A nanobody against an MmcQ/YjbR family protein

An aspartate, closing a run of three acidic residues, stood out in a largely helical site on the target, an MmcQ/YjbR family DNA-binding protein from the Rhizobium/Agrobacterium group. The structures and binding effects described here, however plausible, were computed and never measured.

Target sequence: MRTEDLEKWAMSLPGAVESAHFGKRDFRVGKRIFMSLPEAGRAVVKFTPDQQKLFLETEPGVCAAVPGGWGAKGWTSVYFADAEEDIIGHVMETAWRNVAPKGLLKPAHQAE

Starting nanobody: EVQLVESGGGLVQAGGSLRLSCVASGITIDGMFMAWYRQPPGNERDWVATIGVVLILYADSVKGRFTVSRDNAKNTLYLQMNSLEPEDTATYYCWDRNRRIWGQGTLVTVSS

This is the structural model for those sequences.
């Protein structure tokens, strides 16, 4: 998966904006970061510990805990370059949902 | 018993359209990260489209021609395929990413 595709997908999420400081890029919703790009081919997201456990078990070639106490709190590296797109989409939406304002979490499938 | 069952495949001429369905039983697809994959004859399985709660993603090869959707009340995932090309010939599978469950597949053959 190319960095351009990752960026396009991140910006497609409701309320998403990109920020950059000295070439370190992040993506935010409601002023909170849901994904950062500290280096080429690696993104960082914050999962809950339970979400992180799931992704580490099911996607060990794509997801890895950030070293040390930050990893224990749910900060997770995502190696997207060689990952399948549906994995990265799932990772990104999960991280976005963790910080998105409640008004943006409207279900698309409200009953009629 | 948990199943995903695809249907709607068949033989179609180039430029034609088909709509695939994937009916889930024993599980709900509401809130799940669902995908379509396809396996061309003699080739590996390729990602086609993904639908999450808010995120919808397409492979570049089908973008603008295929539309993924879901009806939570019918517990059914759809793939609308328009402007079909011979290169779209494959067995099409639905995939529940959260539960890692594949359907049995439905064959689509596009003749020139």
């Amino acid at each position: 998966m190319r960095t351009e595709d990752l960026e396009k997908w991140a910006m497609s999420l409701p309320g998403a904006v990109e920020s950059a400081h000295f070439g370190k890029r992040d993506f935010r919703v409601g002023k909170r970061i849901f994904m950062s790009l500290p280096e080429a081919g690696r993104a960082v997201v914050k999962f809950t510990p339970d979400q992180q456990k799931l992704f580490l078990e099911t996607e060990p070639g794509v997801c890895a805990a950030v070293p040390g106490g930050w990893g224990a709190k749910g900060w997770t590296s995502v190696y997207f370059a060689d990952a399948e797109e549906d994995i990265i989409g799932h990772v990104m939406e999960t991280a976005w949902r963790n910080v998105a304002p409640k008004g943006l979490l409207k279900p698309a499938h409200q009953a009629e | 018993e948990v199943q995903l069952v695809e249907s709607g495949g068949g033989l179609v001429q180039a430029g034609g359209s088909l709509r695939l369905s994937c009916v889930a039983s024993g599980i709900t697809i509401d809130g799940m990260f669902m995908a379509w994959y396809r396996q061309p004859p003699g080739n590996e399985r390729d990602w086609v489209a993904t639908i999450g709660v808010v995120l919808i993603l397409y492979a570049d090869s089908v973008k603008g021609r295929f539309t993924v959707s879901r009806d939570n009340a019918k517990n059914t995932l759809y793939l609308q395929m328009n402007s079909l090309e011979p290169e779209d010939t494959a067995t099409y599978y639905c995939w529940d990413r959260n539960r890692r469950i594949w359907g049995q597949g439905t064959l689509v053959t596009v003749s020139s």

Numbering ran sequentially along each chain, following no antibody scheme. Each candidate was made from the best design so far and compared with it.

The first candidate changed the binder's Arg97 to Gln in CDR3. The starting design had no reliable placement on the target, so the arginine had no known partners. Predicted binding went down. The variant could not be placed reliably either, leaving the result uncertain and unexplained, and the mutation was dropped.

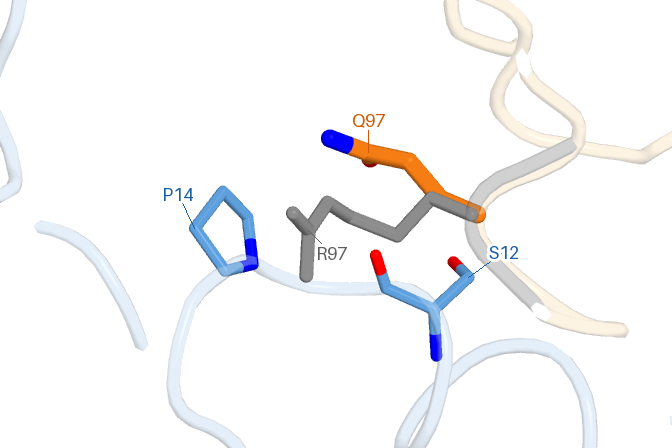
Arg97 to Gln near target Ser12 and Pro14, with the old binder laid onto the new pose, the old side chain gray, the new one orange and target residues blue. Only one of the repeated predictions is pictured each time, with dashes for its possible hydrogen bonds; the discussion ignores those that don't recur across predictions.

In CDR2, Val53, likewise without known partners, became Leu. Were the binder to take on this mutation, the predicted result would be a large improvement in binding. A defined complex emerged, in which Leu53 lay against the target's Arg97, Leu105, Lys106 and Pro107, while its backbone hydrogen-bonded to Glu93 and the backbone of Ala108. The longer apolar side chain probably reached surface that valine could not. This became the best design so far.

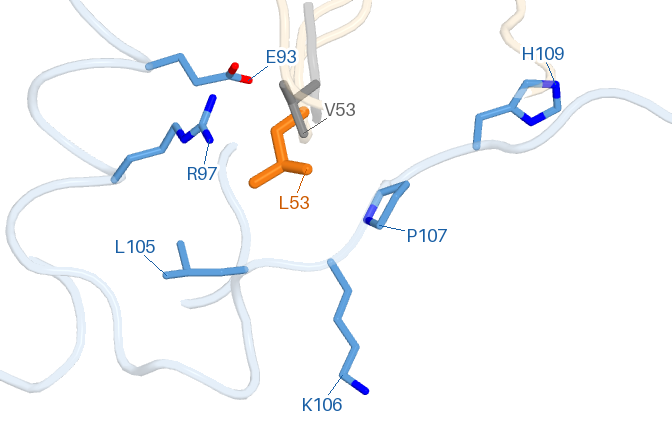
Val53 to Leu, with target Glu93, Arg97, Leu105, Lys106, Pro107 and His109.

Ala35 to Leu altered a CDR1 residue that grazed the target's Asp86. As a result, much of the predicted affinity was lost. The complex was no longer well defined, perhaps because a bulky apolar group crowded the carboxylate, and alanine stayed.

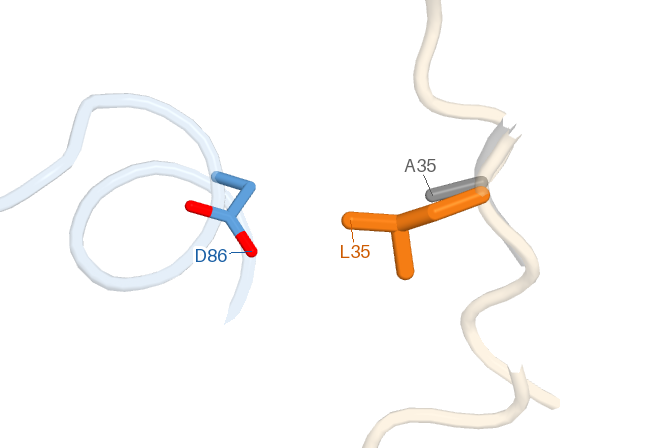
Ala35 to Leu, with target Asp86.

One candidate paired Leu53 to Pro with Arg100 to Gln. The leucine held the contacts just described, while Arg100, in CDR3, rested on the target's Thr58 and formed a salt bridge with Glu59. In the modelled complex, the pair was strongly affinity-reducing and was discarded. Pro53 touched only Glu93, Gln100 merely brushed Glu59, and the binder's Gly31 and Tyr37 lost contacts. Proline cannot donate a backbone hydrogen bond, which may have mattered, but the two mutations could not be judged separately.

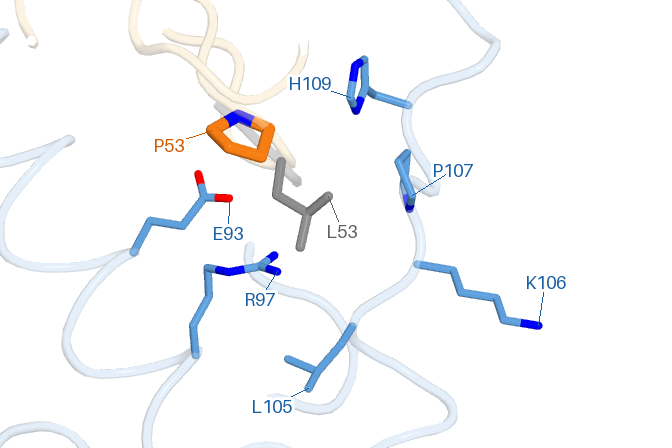
Leu53 to Pro, with target Glu93, Arg97, Leu105, Lys106, Pro107 and His109.

Leu57 to Phe replaced a CDR2 residue that leaned on the target's Trp9. Computed binding went down, so leucine remained. The ring kept Trp9 and reached Glu85, Asp86 and Gly89, but the binder's Tyr37 lost its hydrogen bonds to Glu84 and Asp86. The rigid ring may have displaced the binder from the acidic patch.

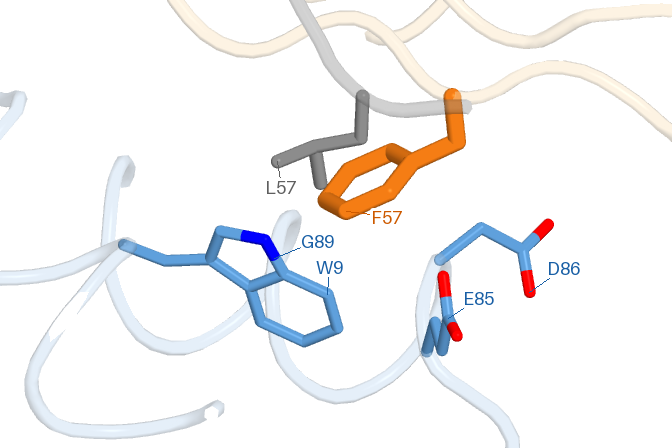
Leu57 to Phe, with target Trp9, Glu85, Asp86 and Gly89.

Leu53 to Val was then combined with Leu55 to Val. Leu53 met the target's Arg97 and residues 105 to 108, Leu55 lay against Leu13, Gly89 and Glu93, and both backbones bonded to Glu93. Adopting the pair would, by prediction, bring a large loss of binding, and it was rejected. No dependable placement remained. This agreed with the earlier behavior of Val53, so the role of Val55 was unresolved.

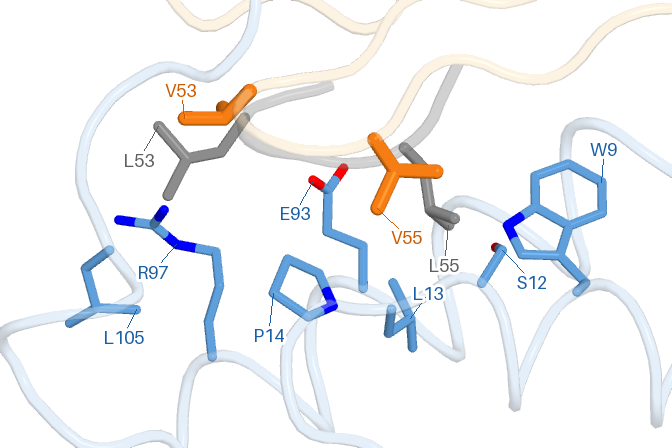
Leu53 to Val and Leu55 to Val, with target Trp9, Ser12, Leu13, Pro14, Glu93, Arg97 and Leu105.

The binder's Arg97 was next changed to Leu. It had formed salt bridges with the target's Glu59 and Asp86 and lain against Ile87 and His90. Predicted affinity was lost as a result, and arginine stayed. Leucine still touched Asp86 and His90 but made no salt bridge, and the binder's Thr50 lost its hydrogen bond to Asp86. The acidic surroundings apparently called for a positive charge.

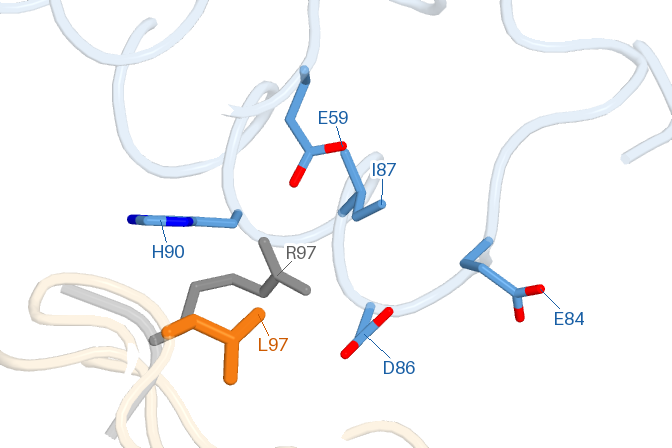
Arg97 to Leu, with target Glu59, Glu84, Asp86, Ile87 and His90.

Thr50 to Ser removed a methyl group from the CDR2 residue that hydrogen-bonded to the target's Asp86. For the modelled complex, this change was strongly affinity-enhancing and gave a new best design so far. Serine made the same bond, so the contacts did not explain the gain. Possibly the smaller residue fitted more easily beside the carboxylate.

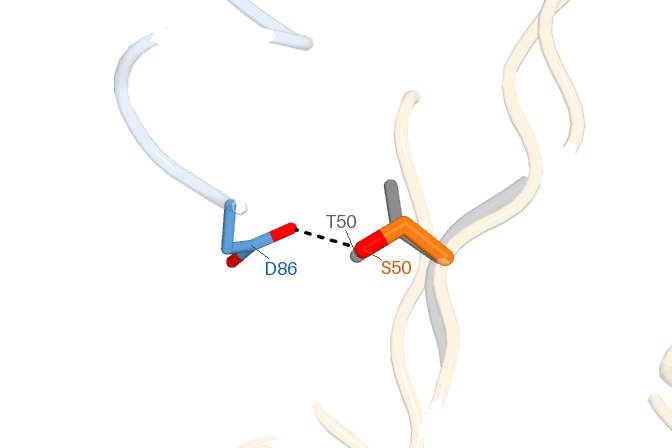
Thr50 to Ser, with target Asp86.

Trp95 to Arg changed a CDR3 residue at the edge of the target's Asp86. Predicted binding stayed about the same, and the mutation was set aside. Arg95 found no steady partner, while the binder's Asn98 lost a hydrogen bond to His90 and Arg100 its salt bridge to Glu59. Proximity to acids evidently did not guarantee a useful charge pair.

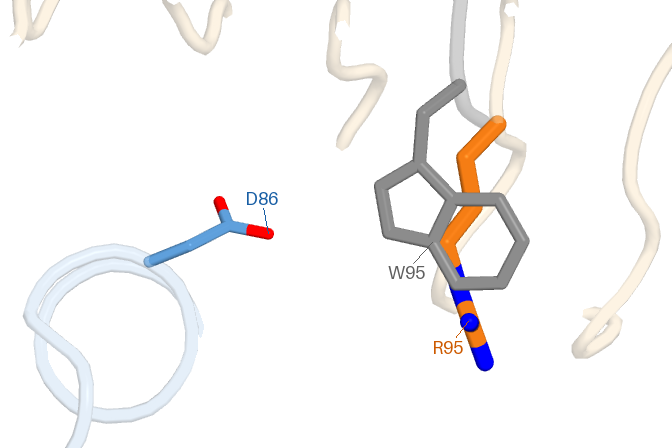
Trp95 to Arg, with target Asp86.

Leu53 to Arg put a charge where leucine had met the target's Arg97, Leu105, Lys106 and Pro107. Were the binder to carry it, the expected result would be a severe loss of binding. The variant had no trustworthy placement, plausibly because the target's Arg97 and Lys106 repelled it. Leucine was retained.

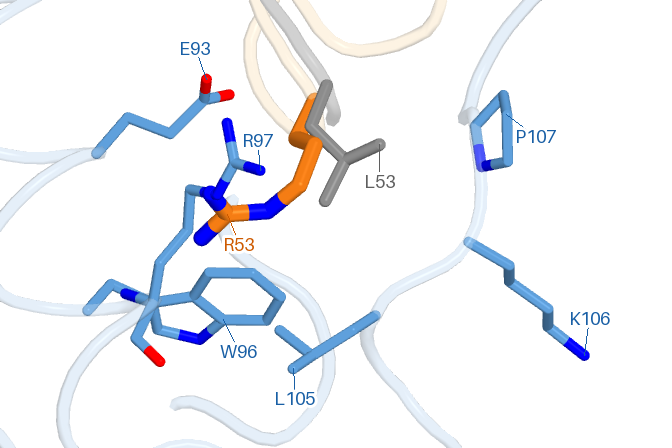
Leu53 to Arg, laid onto the earlier design's pose, with target Glu93, Trp96, Arg97, Leu105, Lys106 and Pro107.

Trp95 to Arg returned alongside Arg100 to Val. The tryptophan had skimmed the target's Asp86, and Arg100 had contacted Thr58 and paired with Glu59. With both mutations, predicted affinity was gained, making this the best design so far. Arg95 only grazed Glu59 and Asp86, and Val100 kept Thr58 without the salt bridge. The binder's Arg97 gained a hydrogen bond to His90, and its Trp47 traded Trp9 for Glu84. Since Arg95 alone had been neutral, the gain probably depended on Val100, by itself or through the combination.

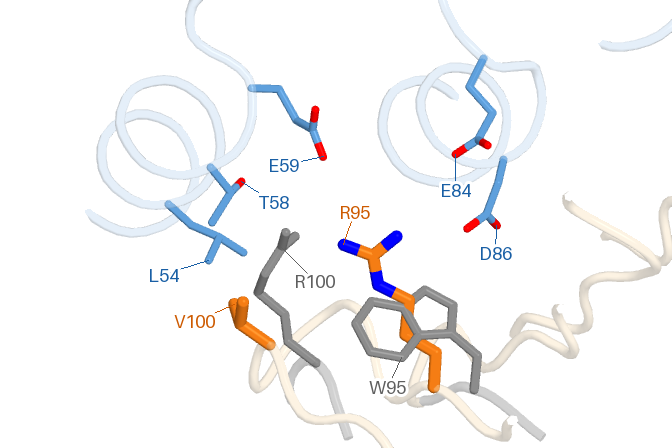
Trp95 to Arg and Arg100 to Val, with target Leu54, Thr58, Glu59, Glu84 and Asp86.

Another candidate joined Ala35 to Lys with Leu53 to Gln. Alanine lay lightly against the target's Asp86, and leucine against Arg97 and residues 105 to 107. In the computed complex, this variant was strongly affinity-reducing and was not kept. Lys35 did form a salt bridge with Asp86, and Gln53 hydrogen-bonded to the target's Arg97 and the backbone of Leu104 and Lys106. However, the binder's Gly31 and Tyr37 lost hydrogen bonds. The new polar contacts may not have repaid the cost of shedding water, though neither mutation could be singled out.

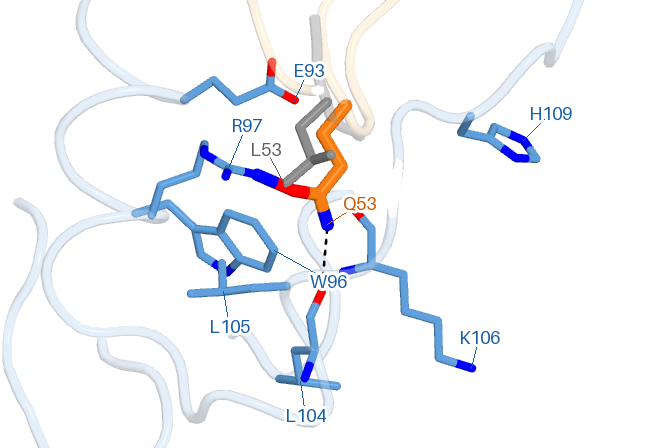
Leu53 to Gln, with target Glu93, Trp96, Arg97, Leu104, Leu105, Lys106 and His109.

Asn98 to Trp replaced a CDR3 residue hydrogen-bonded to the target's His90. Modelled binding went down, and asparagine stayed. The indole spread over Gln51, Leu54, Phe55 and His90, but the hydrogen bonds to His90 from this position and from the binder's Arg97 disappeared. They were presumably worth more than the added surface.

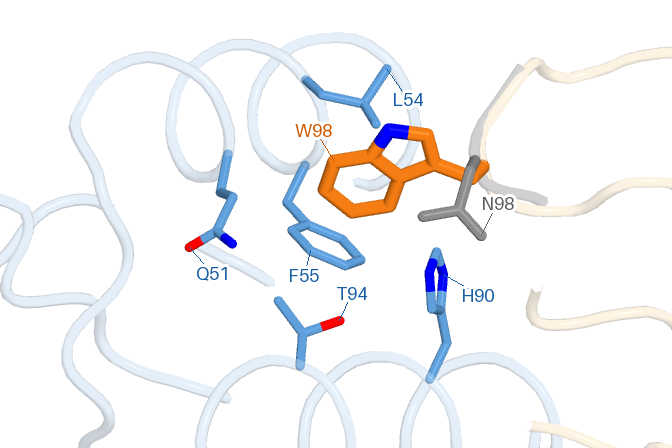
Asn98 to Trp, with target Gln51, Leu54, Phe55, His90 and Thr94.

Leu57 to Met revisited the contact with the target's Trp9. Taking it on would, in the prediction, leave binding essentially unchanged, so leucine was kept. Methionine touched Trp9, Glu85 and Gly89, and its flexibility perhaps let it fit without the disturbance seen with phenylalanine.

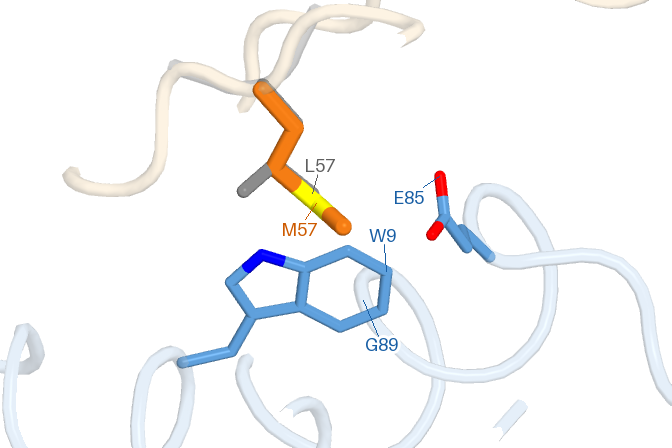
Leu57 to Met, with target Trp9, Glu85 and Gly89.

Arg97 to Val shortened the binder residue that bridged the target's Glu59 and Asp86, touched Ile87 and bonded to His90. As a result, predicted affinity fell sharply, and the mutation was discarded. Valine reached only His90, and the binder's Ser50 lost its bond to Asp86. As with leucine, removing the charge seemed to loosen the surrounding polar network.

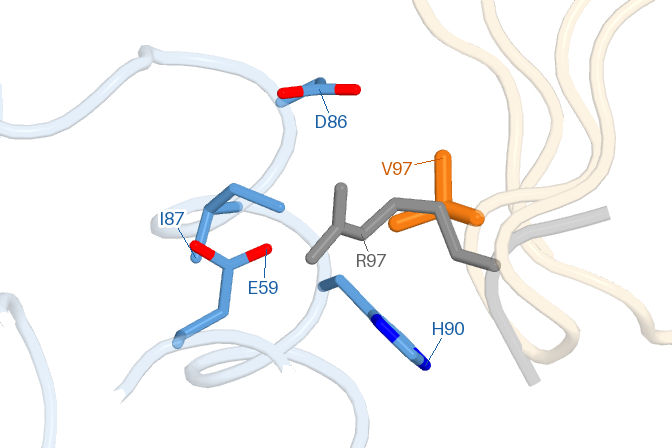
Arg97 to Val, with target Glu59, Asp86, Ile87 and His90.

Leu57 to Glu placed an acid where leucine had rested on the target's Trp9. For the predicted complex, this was a strongly affinity-reducing change and was rejected. Glutamate kept Trp9 and hydrogen-bonded to Ser12, but the binder's Trp47 left Glu84 and its Arg97 lost the bond to His90. Repulsion from the nearby Glu85 and Asp86 was a likely cause.

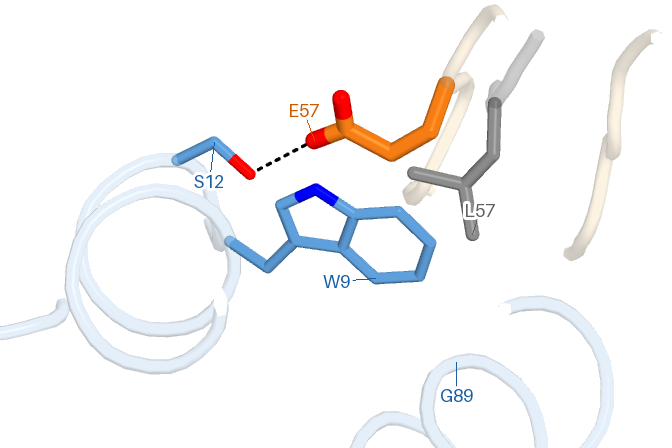
Leu57 to Glu, with target Trp9, Ser12 and Gly89.

The best design overall carried Thr50 to Ser, Val53 to Leu, Trp95 to Arg and Arg100 to Val. It had a confidently modelled interface and far better predicted binding than the start.

Final nanobody: EVQLVESGGGLVQAGGSLRLSCVASGITIDGMFMAWYRQPPGNERDWVASIGLVLILYADSVKGRFTVSRDNAKNTLYLQMNSLEPEDTATYYCRDRNRVIWGQGTLVTVSS

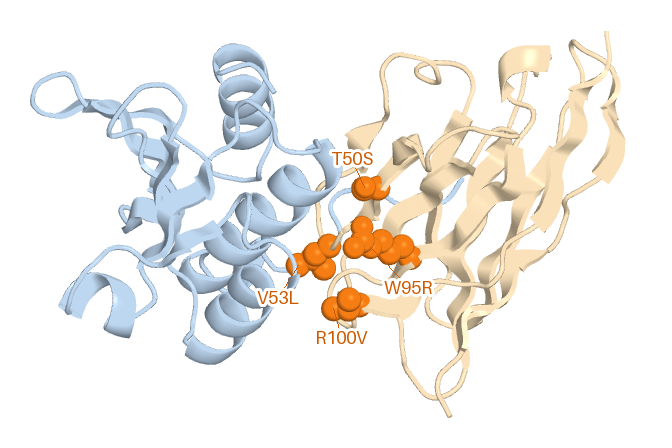
The whole final complex, with the target pale blue, the binder pale orange and side chains that differ from the start as orange spheres.

The predictions favored a binder that engaged two regions of the target. Around the target's Asp86, they favored serine at binder position 50, alanine at 35 and arginine at 97 to bridge Asp86 and Glu59. Framework Tyr37 and Trp47 covered the acidic run, Asn98 bonded to the target's His90, and Val100, accompanied by Arg95, rested on Thr58. Around the target's Glu93, they favored backbone hydrogen bonds from binder residues 53 to 55, with leucine at 53 against the target's Arg97 and the loop from Leu105 to Pro107. The target's Trp9 was best met by leucine or methionine at binder position 57.

The predictions disfavored valine or arginine at binder position 53, leucine at 35, an uncharged residue at 97, tryptophan at 98, and an aromatic or acidic residue at 57. Extra contacts tended not to help when they came at the expense of existing hydrogen bonds to the target's Glu84, Asp86 or His90.